# A minibinder against a PanM family protein

The starting design is a 71-residue helical minibinder that rests its first and third helices against the target, a PanM family protein from Gammaproteobacteria.

Target sequence: MVKANAKTLEEQPSWLVDLHKIYTEGFVASPASFPASFENAPDFIDETLMQPNCWFAGALFNDHLLGAVLVTETANSWQLSCLNVRKVTQRRGVATRLLTLLAAQAEENSLPLCITKVENNAAVEALVGKLATIINQ

Starting design: MTLDEKIDYMFEIGMPDFEEFSDEELARFLSVLAEIINAEEPEDIEDFEEIKELAQEAYESAKAIYDAQNN

Predicted structure:
């Protein structure tokens, strides 16, 4: 798992290309899962990277990010949203692996994970129930 | 292993840092990657060409590490 913010993406610009692939596919598949103010993946990514309390947690395979989740840091928690996995790797455990590693890092920082939306995937929902507080909206 | 199981194995094993693998783990990983690379294209796996590209790149990276440890 890697932390992708403005600084790390300057050092590893290929991960920015991967984030564009991940979220372009996500916008095509489920545009309603993104804030309505964003028209496309580039706008979503650019705005996120301007926020100092926001970063992407990325699932790394070799030198490629194949999945990502938006982490918003608050004083009391890491809040997760926009969990997306490349179509080529969907339902092959990428999301589960990413959340497991992210939960371990949040625990090292003594911060709970909070998630606002859970995908209809029994394995992911079960993992989220063990690792994070689900905030229904 | 079925082709789907090999692909699942590739993503499960390939997300850890290859530099931490033992020689046996690298050899097994390389073997599974080679089987994916050389597989006949299945009808029921969408985007298999991209999966092969990912496997080929991972093979090249893991092979370089394996050769450095054994040569």
């Amino acid at each position: 798992m890697v932390k992708a913010n403005a600084k790390t993406l300057e050092e590893q610009p290929s991960w920015l290309v991967d984030l564009h692939k991940i979220y372009t596919e996500g916008f095509v598949a489920s545009p309603a899962s993104f804030p309505a103010s964003f028209e496309n993946a580039p706008d979503f990514i650019d705005e996120t990277l301007m926020q100092p309390n926001c970063w992407f947690a990325g699932a790394l395979f070799n030198d490629h990010l194949l999945g990502a989740v938006l982490v918003t840091e608050t004083a009391n928690s890491w809040q997760l949203s926009c969990l997306n996995v490349r179509k080529v790797t969907q339902r092959r455990g990428v999301a589960t692996r990413l959340l497991t590693l992210l939960a371990a890092q949040a625990e090292e920082n003594s911060l709970p994970l909070c998630i606002t939306k859970v995908e209809n995937n029994a394995a992911v929902e079960a993992l989220v129930g063990k690792l994070a507080t689900i905030i229904n909206q | 292993m079925t082709l789907d199981e090999k692909i699942d194995y590739m993503f499960e094993i390939g997300m850890p840092d290859f530099e931490e693998f033992s020689d046996e783990e690298l050899a097994r990983f390389l073997s599974v990657l080679a089987e994916i690379i050389n597989a006949e294209e299945p009808e029921d796996i969408e985007d298999f060409e991209e999966i092969k590209e990912l496997a080929q790149e991972a093979y090249e990276s893991a092979k370089a590490i394996y050769d450095a440890q054994n040569n």

Every structure and outcome here comes from prediction, not experiment.

On the binder's first helix, D4 and D8 form salt bridges with the target's R92, while M10 and F11 lie against its F61. The third helix runs past the target's R86, V88, H64 and N62. Each step edits the binder and is compared with the baseline, the best design so far.

## The first helix and its surroundings

Step 1. Is binding expected to hold, rise or fall with D to Y at position 4 and P to W at position 16?

Result: It is likely to hold, and the baseline stays. Y4 gives up the salt bridge and hydrogen bond to the target's R92, while W16 settles against its R97, which proline only grazed. Either the effects cancel or neither matters much.

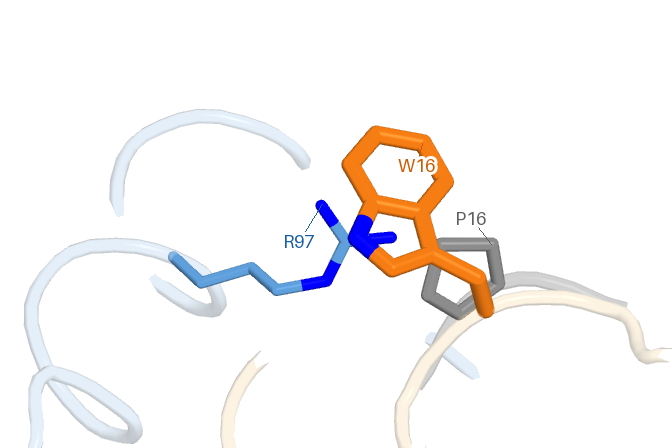
P to W at position 16 beside the target's R97, with the old side chain gray, the new one orange and target residues blue. The close-ups each come from a single predicted structure, whose polar contacts are dashed; the description keeps to bonds found in a majority of the models.

Step 2. Do G to W at position 14 and A to N at position 58 reduce affinity?

Result: Yes, predicted affinity drops. N58 still meets the target's F61, and W14 reaches its A59, V94, R97 and L98. However, the binder's M15 leaves the target's V94 and R97 for L60, and its F18 loses the target's N62. The large ring may displace useful neighbours.

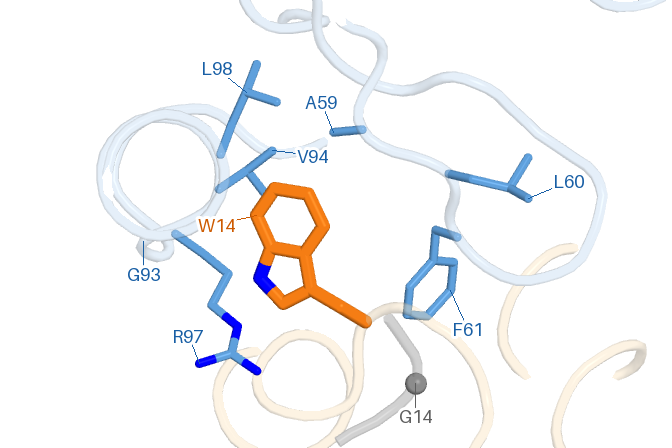
G to W at position 14, with target residues including A59, V94, R97 and L98.

## The edges of the target's F61 patch

Step 3. True or false: E to D at position 46 with E to L at position 57 weakens binding.

Result: True, binding is predicted to weaken. The shorter D46 loses the loop's salt bridge to the target's K87. L57 keeps a backbone hydrogen bond to the target's N62, but its nonpolar side chain cannot hydrogen bond to H64. The binder's L54 also loses that histidine.

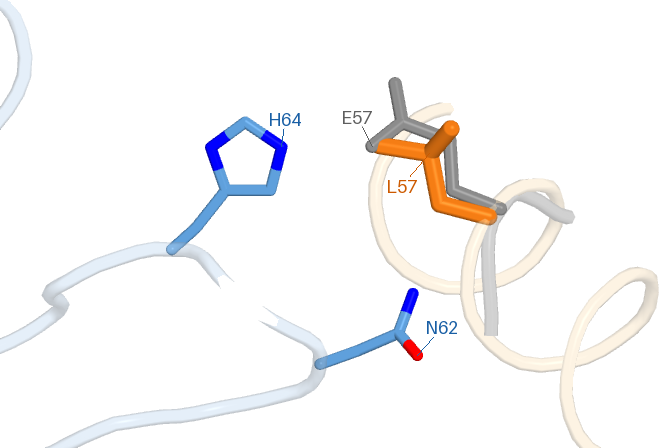
E to L at position 57, near the target's N62 and H64.

Step 4. Up, down or flat: binding after E to D at position 50 and E to R at position 57?

Result: Down, as modelled. D50 keeps the salt bridge to the target's R86 but no longer lies against V88. R57 hydrogen bonds to the target's H64, yet the backbone bond to N62 goes, as does the binder's L54 contact with H64. Bonding to the histidine alone seems insufficient.

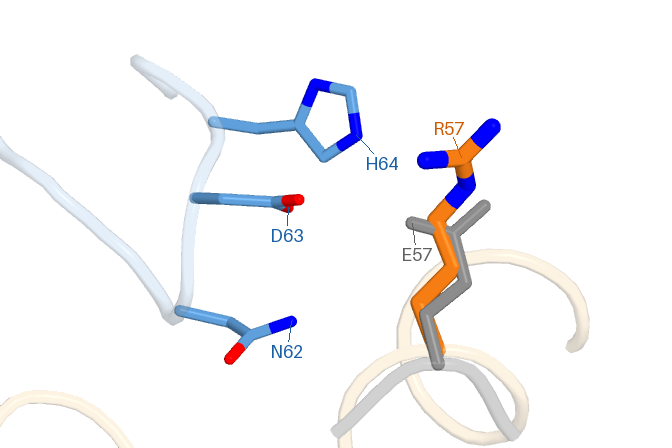
E to R at position 57, with the target's N62, D63 and H64.

Step 5. For tighter binding, is a variant with M to F at position 10 and I to L at position 45 worth making?

Result: No, it is predicted to bind worse. In the baseline, M10 rests on the target's F61 and the loop residue I45 brushes its R92. The variant cannot be placed reliably, so contacts offer no explanation.

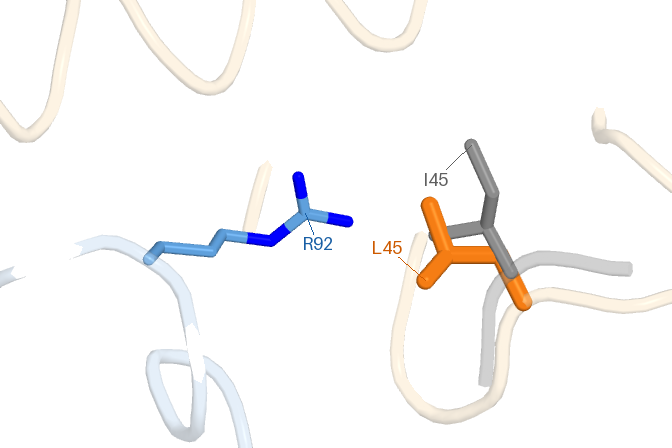
I to L at position 45 near the target's R92, overlaid on the baseline's pose.

Step 6. What is expected of I to V at position 7 with F to W at position 18?

Result: Binding is likely to stay about level, and neither edit is kept. The smaller V7 still meets the target's R92, and W18, still aromatic, stays on its N62. The binder's L54 loses the target's F61 and its E57 loses the backbone bond to N62, at little apparent cost.

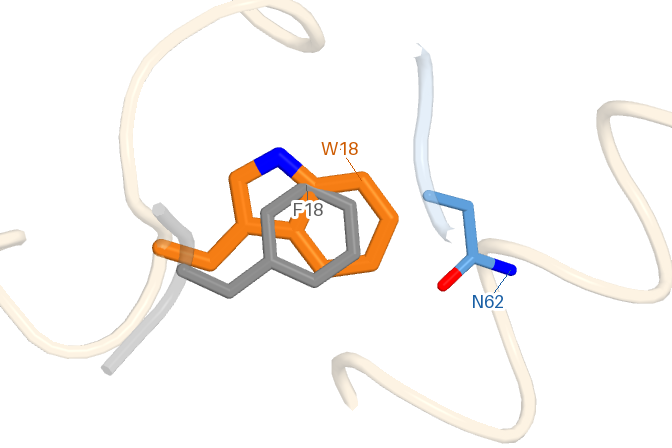
F to W at position 18, beside the target's N62.

Step 7. Does affinity fall with D to G at position 4 and E to A at position 57?

Result: Yes, computed affinity decreases. G4 loses the salt bridge and hydrogen bond to the target's R92. The binder's A57 and L54 both lack contact with the target's H64, although its A58 gains N62. Step 1 tolerated losing D4, which casts more suspicion on position 57.

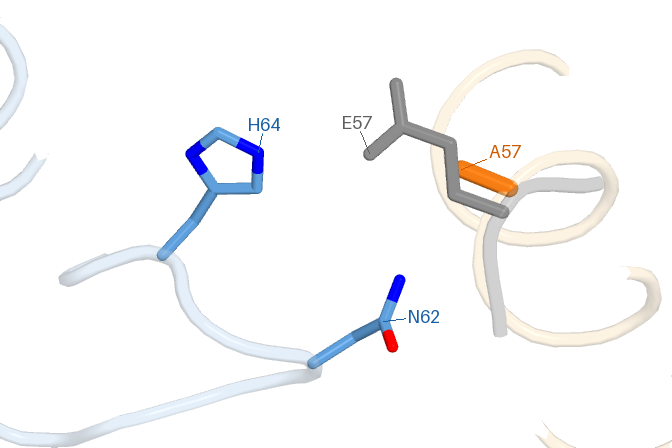
E to A at position 57, near the target's N62 and H64.

Step 8. True or false: E to I at position 46 with E to L at position 57 makes a weaker binder.

Result: True, according to the prediction. Uncharged I46 cannot pair with the target's K87, and the binder's L57 and L54 again miss the target's H64. The losses mirror step 3, so the two positions remain entangled.

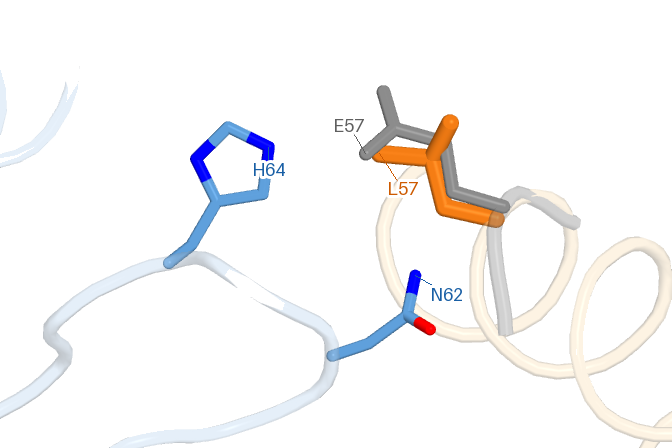
E to L at position 57, with the target's N62 and H64.

Step 9. Which way does binding move with G to S at position 14 and A to V at position 58?

Result: Down, in the prediction. Both larger residues press on the target's F61, and V58 also meets its N62. Meanwhile the binder's F18 loses the target's N62, E57 loses its backbone bond there, and L54 loses H64. Extra bulk may push the surrounding surfaces apart.

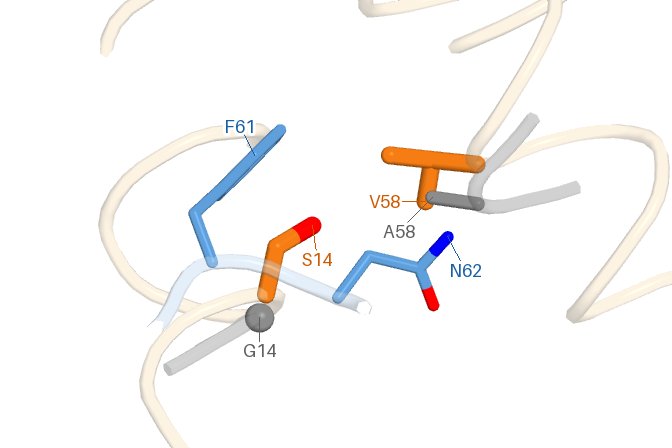
G to S at position 14 and A to V at position 58, by the target's F61 and N62.

## The binder's loops and their neighbours

Step 10. If tighter binding is the goal, are P to R at position 16 and S to T at position 61 worth making?

Result: Yes, predicted binding improves, and both edits enter the baseline. R16, like proline, only skims the target's R97. T61 keeps a hydroxyl and the hydrogen bond to the target's N62. These unchanged contacts do not explain the gain.

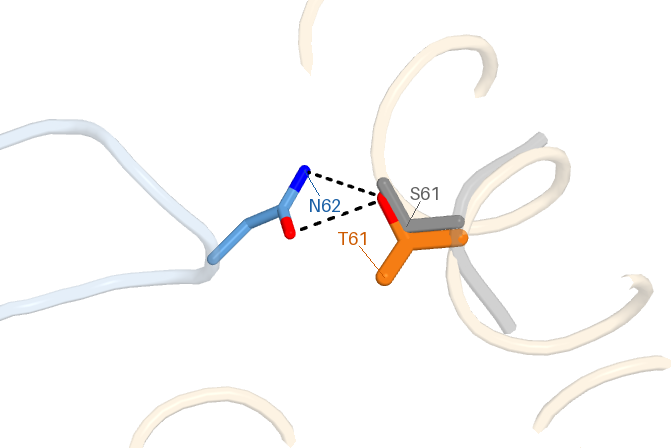
S to T at position 61, beside the target's N62.

Step 11. Should we expect binding to hold, rise or fall after I to V at position 7 and D to H at position 47?

Result: It is likely to rise, and both edits carry forward. V7 stays on the target's R92. Where aspartate touched only the target's V88, the H47 ring lies against K87 too, and the binder's L54 now also reaches V88. The salt bridge from the binder's E46 to K87 disappears, so it seems dispensable. Added packing may help, though neither edit is tested alone.

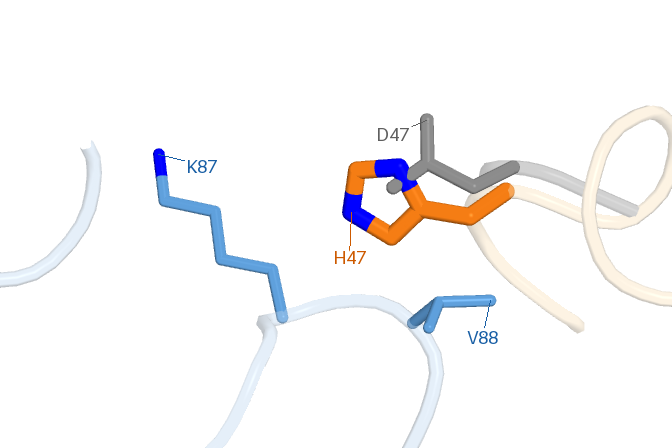
D to H at position 47, with the target's K87 and V88.

## The face over the target's F61 and N62

Step 12. Do M to V at position 10 and A to L at position 27 lower affinity?

Result: No, predicted affinity is steady, and the baseline stands. V10 remains a hydrophobic partner for the target's F61, although the binder's L54 loses that ring. Position 27, on the second helix, makes no lasting target contact before or after.

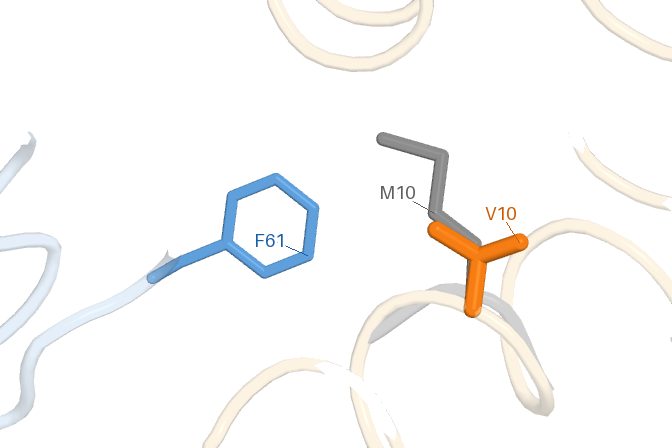
M to V at position 10, beside the target's F61.

Step 13. True or false: M to V at position 10 with F to L at position 18 weakens binding.

Result: True, modelled binding is weaker. V10 now only grazes the target's F61, which the binder's L54 again loses, and L18 comes away from the target's N62. Since step 12 tolerated valine, losing the aromatic ring at position 18 is the likelier cause.

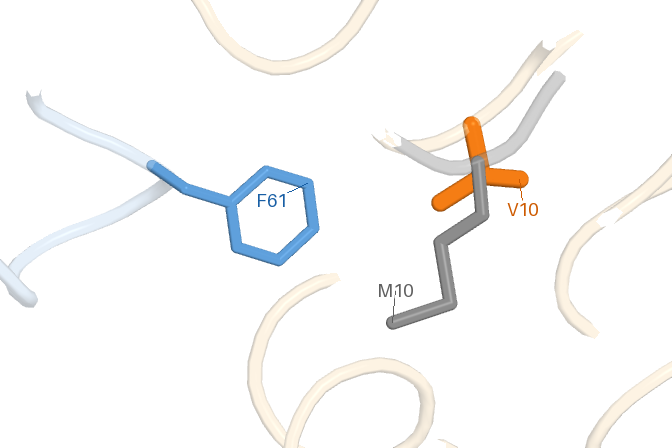
M to V at position 10, with the target's F61.

Step 14. Up, down or flat: L to M at position 54 with A to G at position 58?

Result: Down, as computed. M54 keeps the target's V88 but trades F61 and H64 for L66. G58 lacks the methyl group that rested on the target's F61. Both edits uncover that ring, and glycine may also loosen the third helix.

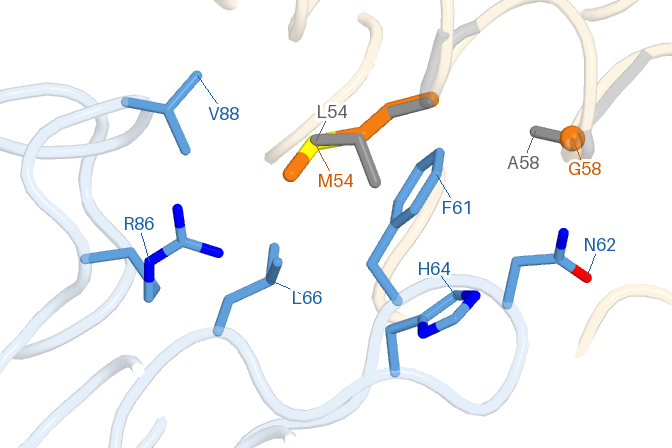
L to M at position 54 and A to G at position 58, with target residues including F61, H64, L66 and V88.

Step 15. Are D to A at position 8 and G to S at position 14 worth making for a tighter binder?

Result: No, predicted binding is far worse. A8 cannot form the salt bridge to the target's R92. S14 gains contact with the target's F61 and a backbone hydrogen bond to N62, but the binder's A58 loses F61. Lost charge pairing and crowding could both contribute.

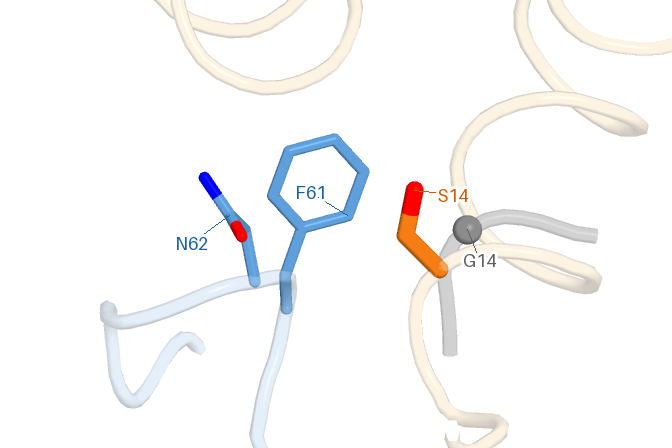
G to S at position 14, near the target's F61 and N62.

Step 16. What should we expect from F to L at position 18 and T to Y at position 61?

Result: A large loss of binding is likely. L18 again leaves the target's N62. The bulky Y61 leans on that asparagine without threonine's hydrogen bond, and the binder's E57 loses its backbone bond there. A new contact from the binder's M15 to the target's F61 apparently cannot compensate.

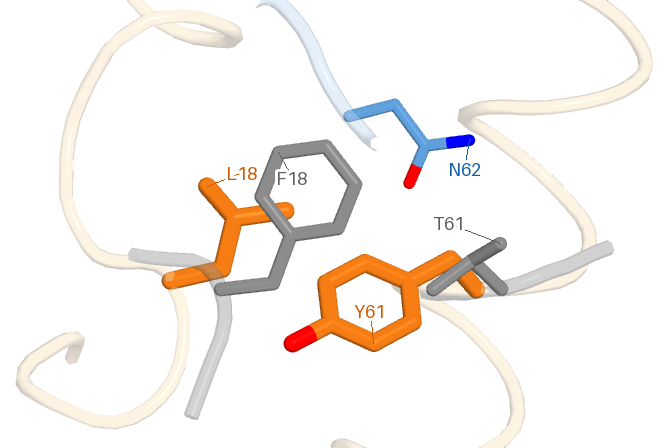
F to L at position 18 and T to Y at position 61, around the target's N62.

Step 17. Does affinity drop with G to A at position 14 and E to D at position 57?

Result: Yes, predicted affinity drops sharply. A14 gains a backbone hydrogen bond to the target's N62 and, with the binder's M15, contact with F61. The shorter D57 keeps glutamate's hydrogen bonds but no longer lies against the target's H64. These modest shifts hardly explain so large a fall.

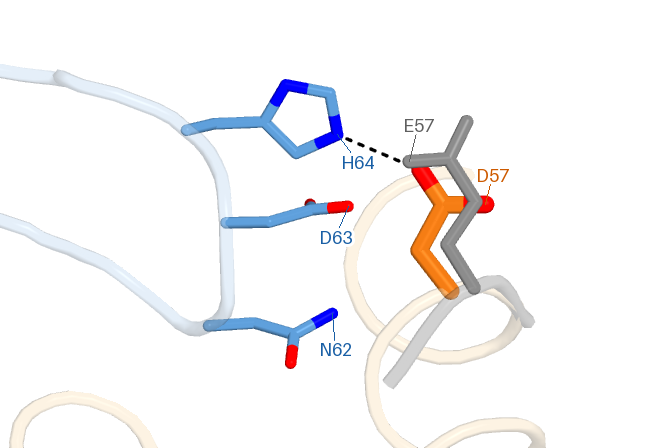
E to D at position 57, with the target's N62, D63 and H64.

Step 18. True or false: G to L at position 14 with E to N at position 57 gives a weaker binder.

Result: True, it is predicted to be much weaker. Leucine adds bulk where glycine skirts the target's L60, F61 and N62, and asparagine shortens and neutralizes the side chain facing its H64. No dependable placement emerges, so the new contacts are unknown.

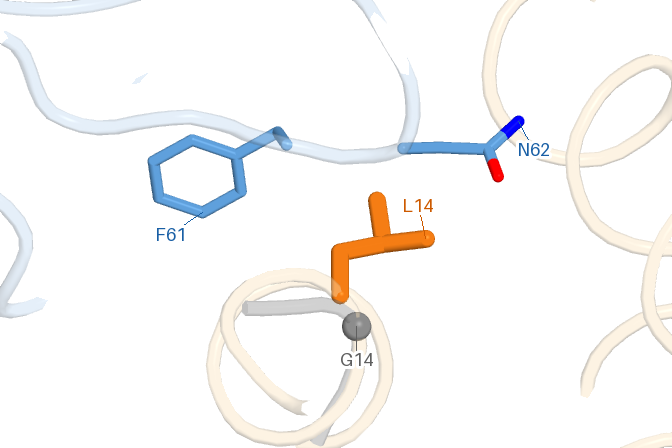
G to L at position 14, near the target's F61 and N62.

## What this target wants

The best design comes from step 11 and carries V7, R16, H47 and T61. It is predicted to bind far better than the start, with a confidently modelled interface.

Final design: MTLDEKVDYMFEIGMRDFEEFSDEELARFLSVLAEIINAEEPEDIEHFEEIKELAQEAYETAKAIYDAQNN

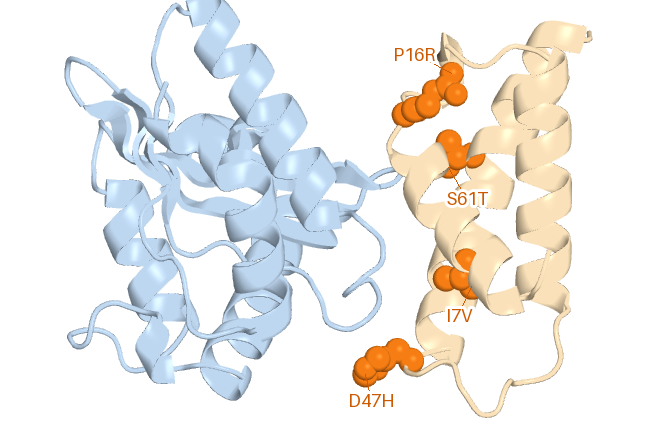
The final complex, with the target pale blue, the binder pale orange and side chains that differ from the start as orange spheres.

The predictions favor hydrophobic cover for the target's F61 from the binder's M10, F11, L54 and small A58. Around it, the binder's D4 and D8 pair with the target's R92, E50 pairs with R86, and M15 rests on V94 and R97. The target's V88 is covered by the binder's H47, I51 and L54. Its N62 appears to suit an aromatic ring at binder position 18 and a small hydroxyl side chain at position 61, while its H64 suits glutamate at position 57.

They disfavor replacing the binder's G14, E57 or A58, or putting leucine at position 18. Every such variant has weaker predicted binding, though always alongside a second edit. Added bulk near the target's F61 calls for particular caution, since new contacts there often come at the expense of existing ones.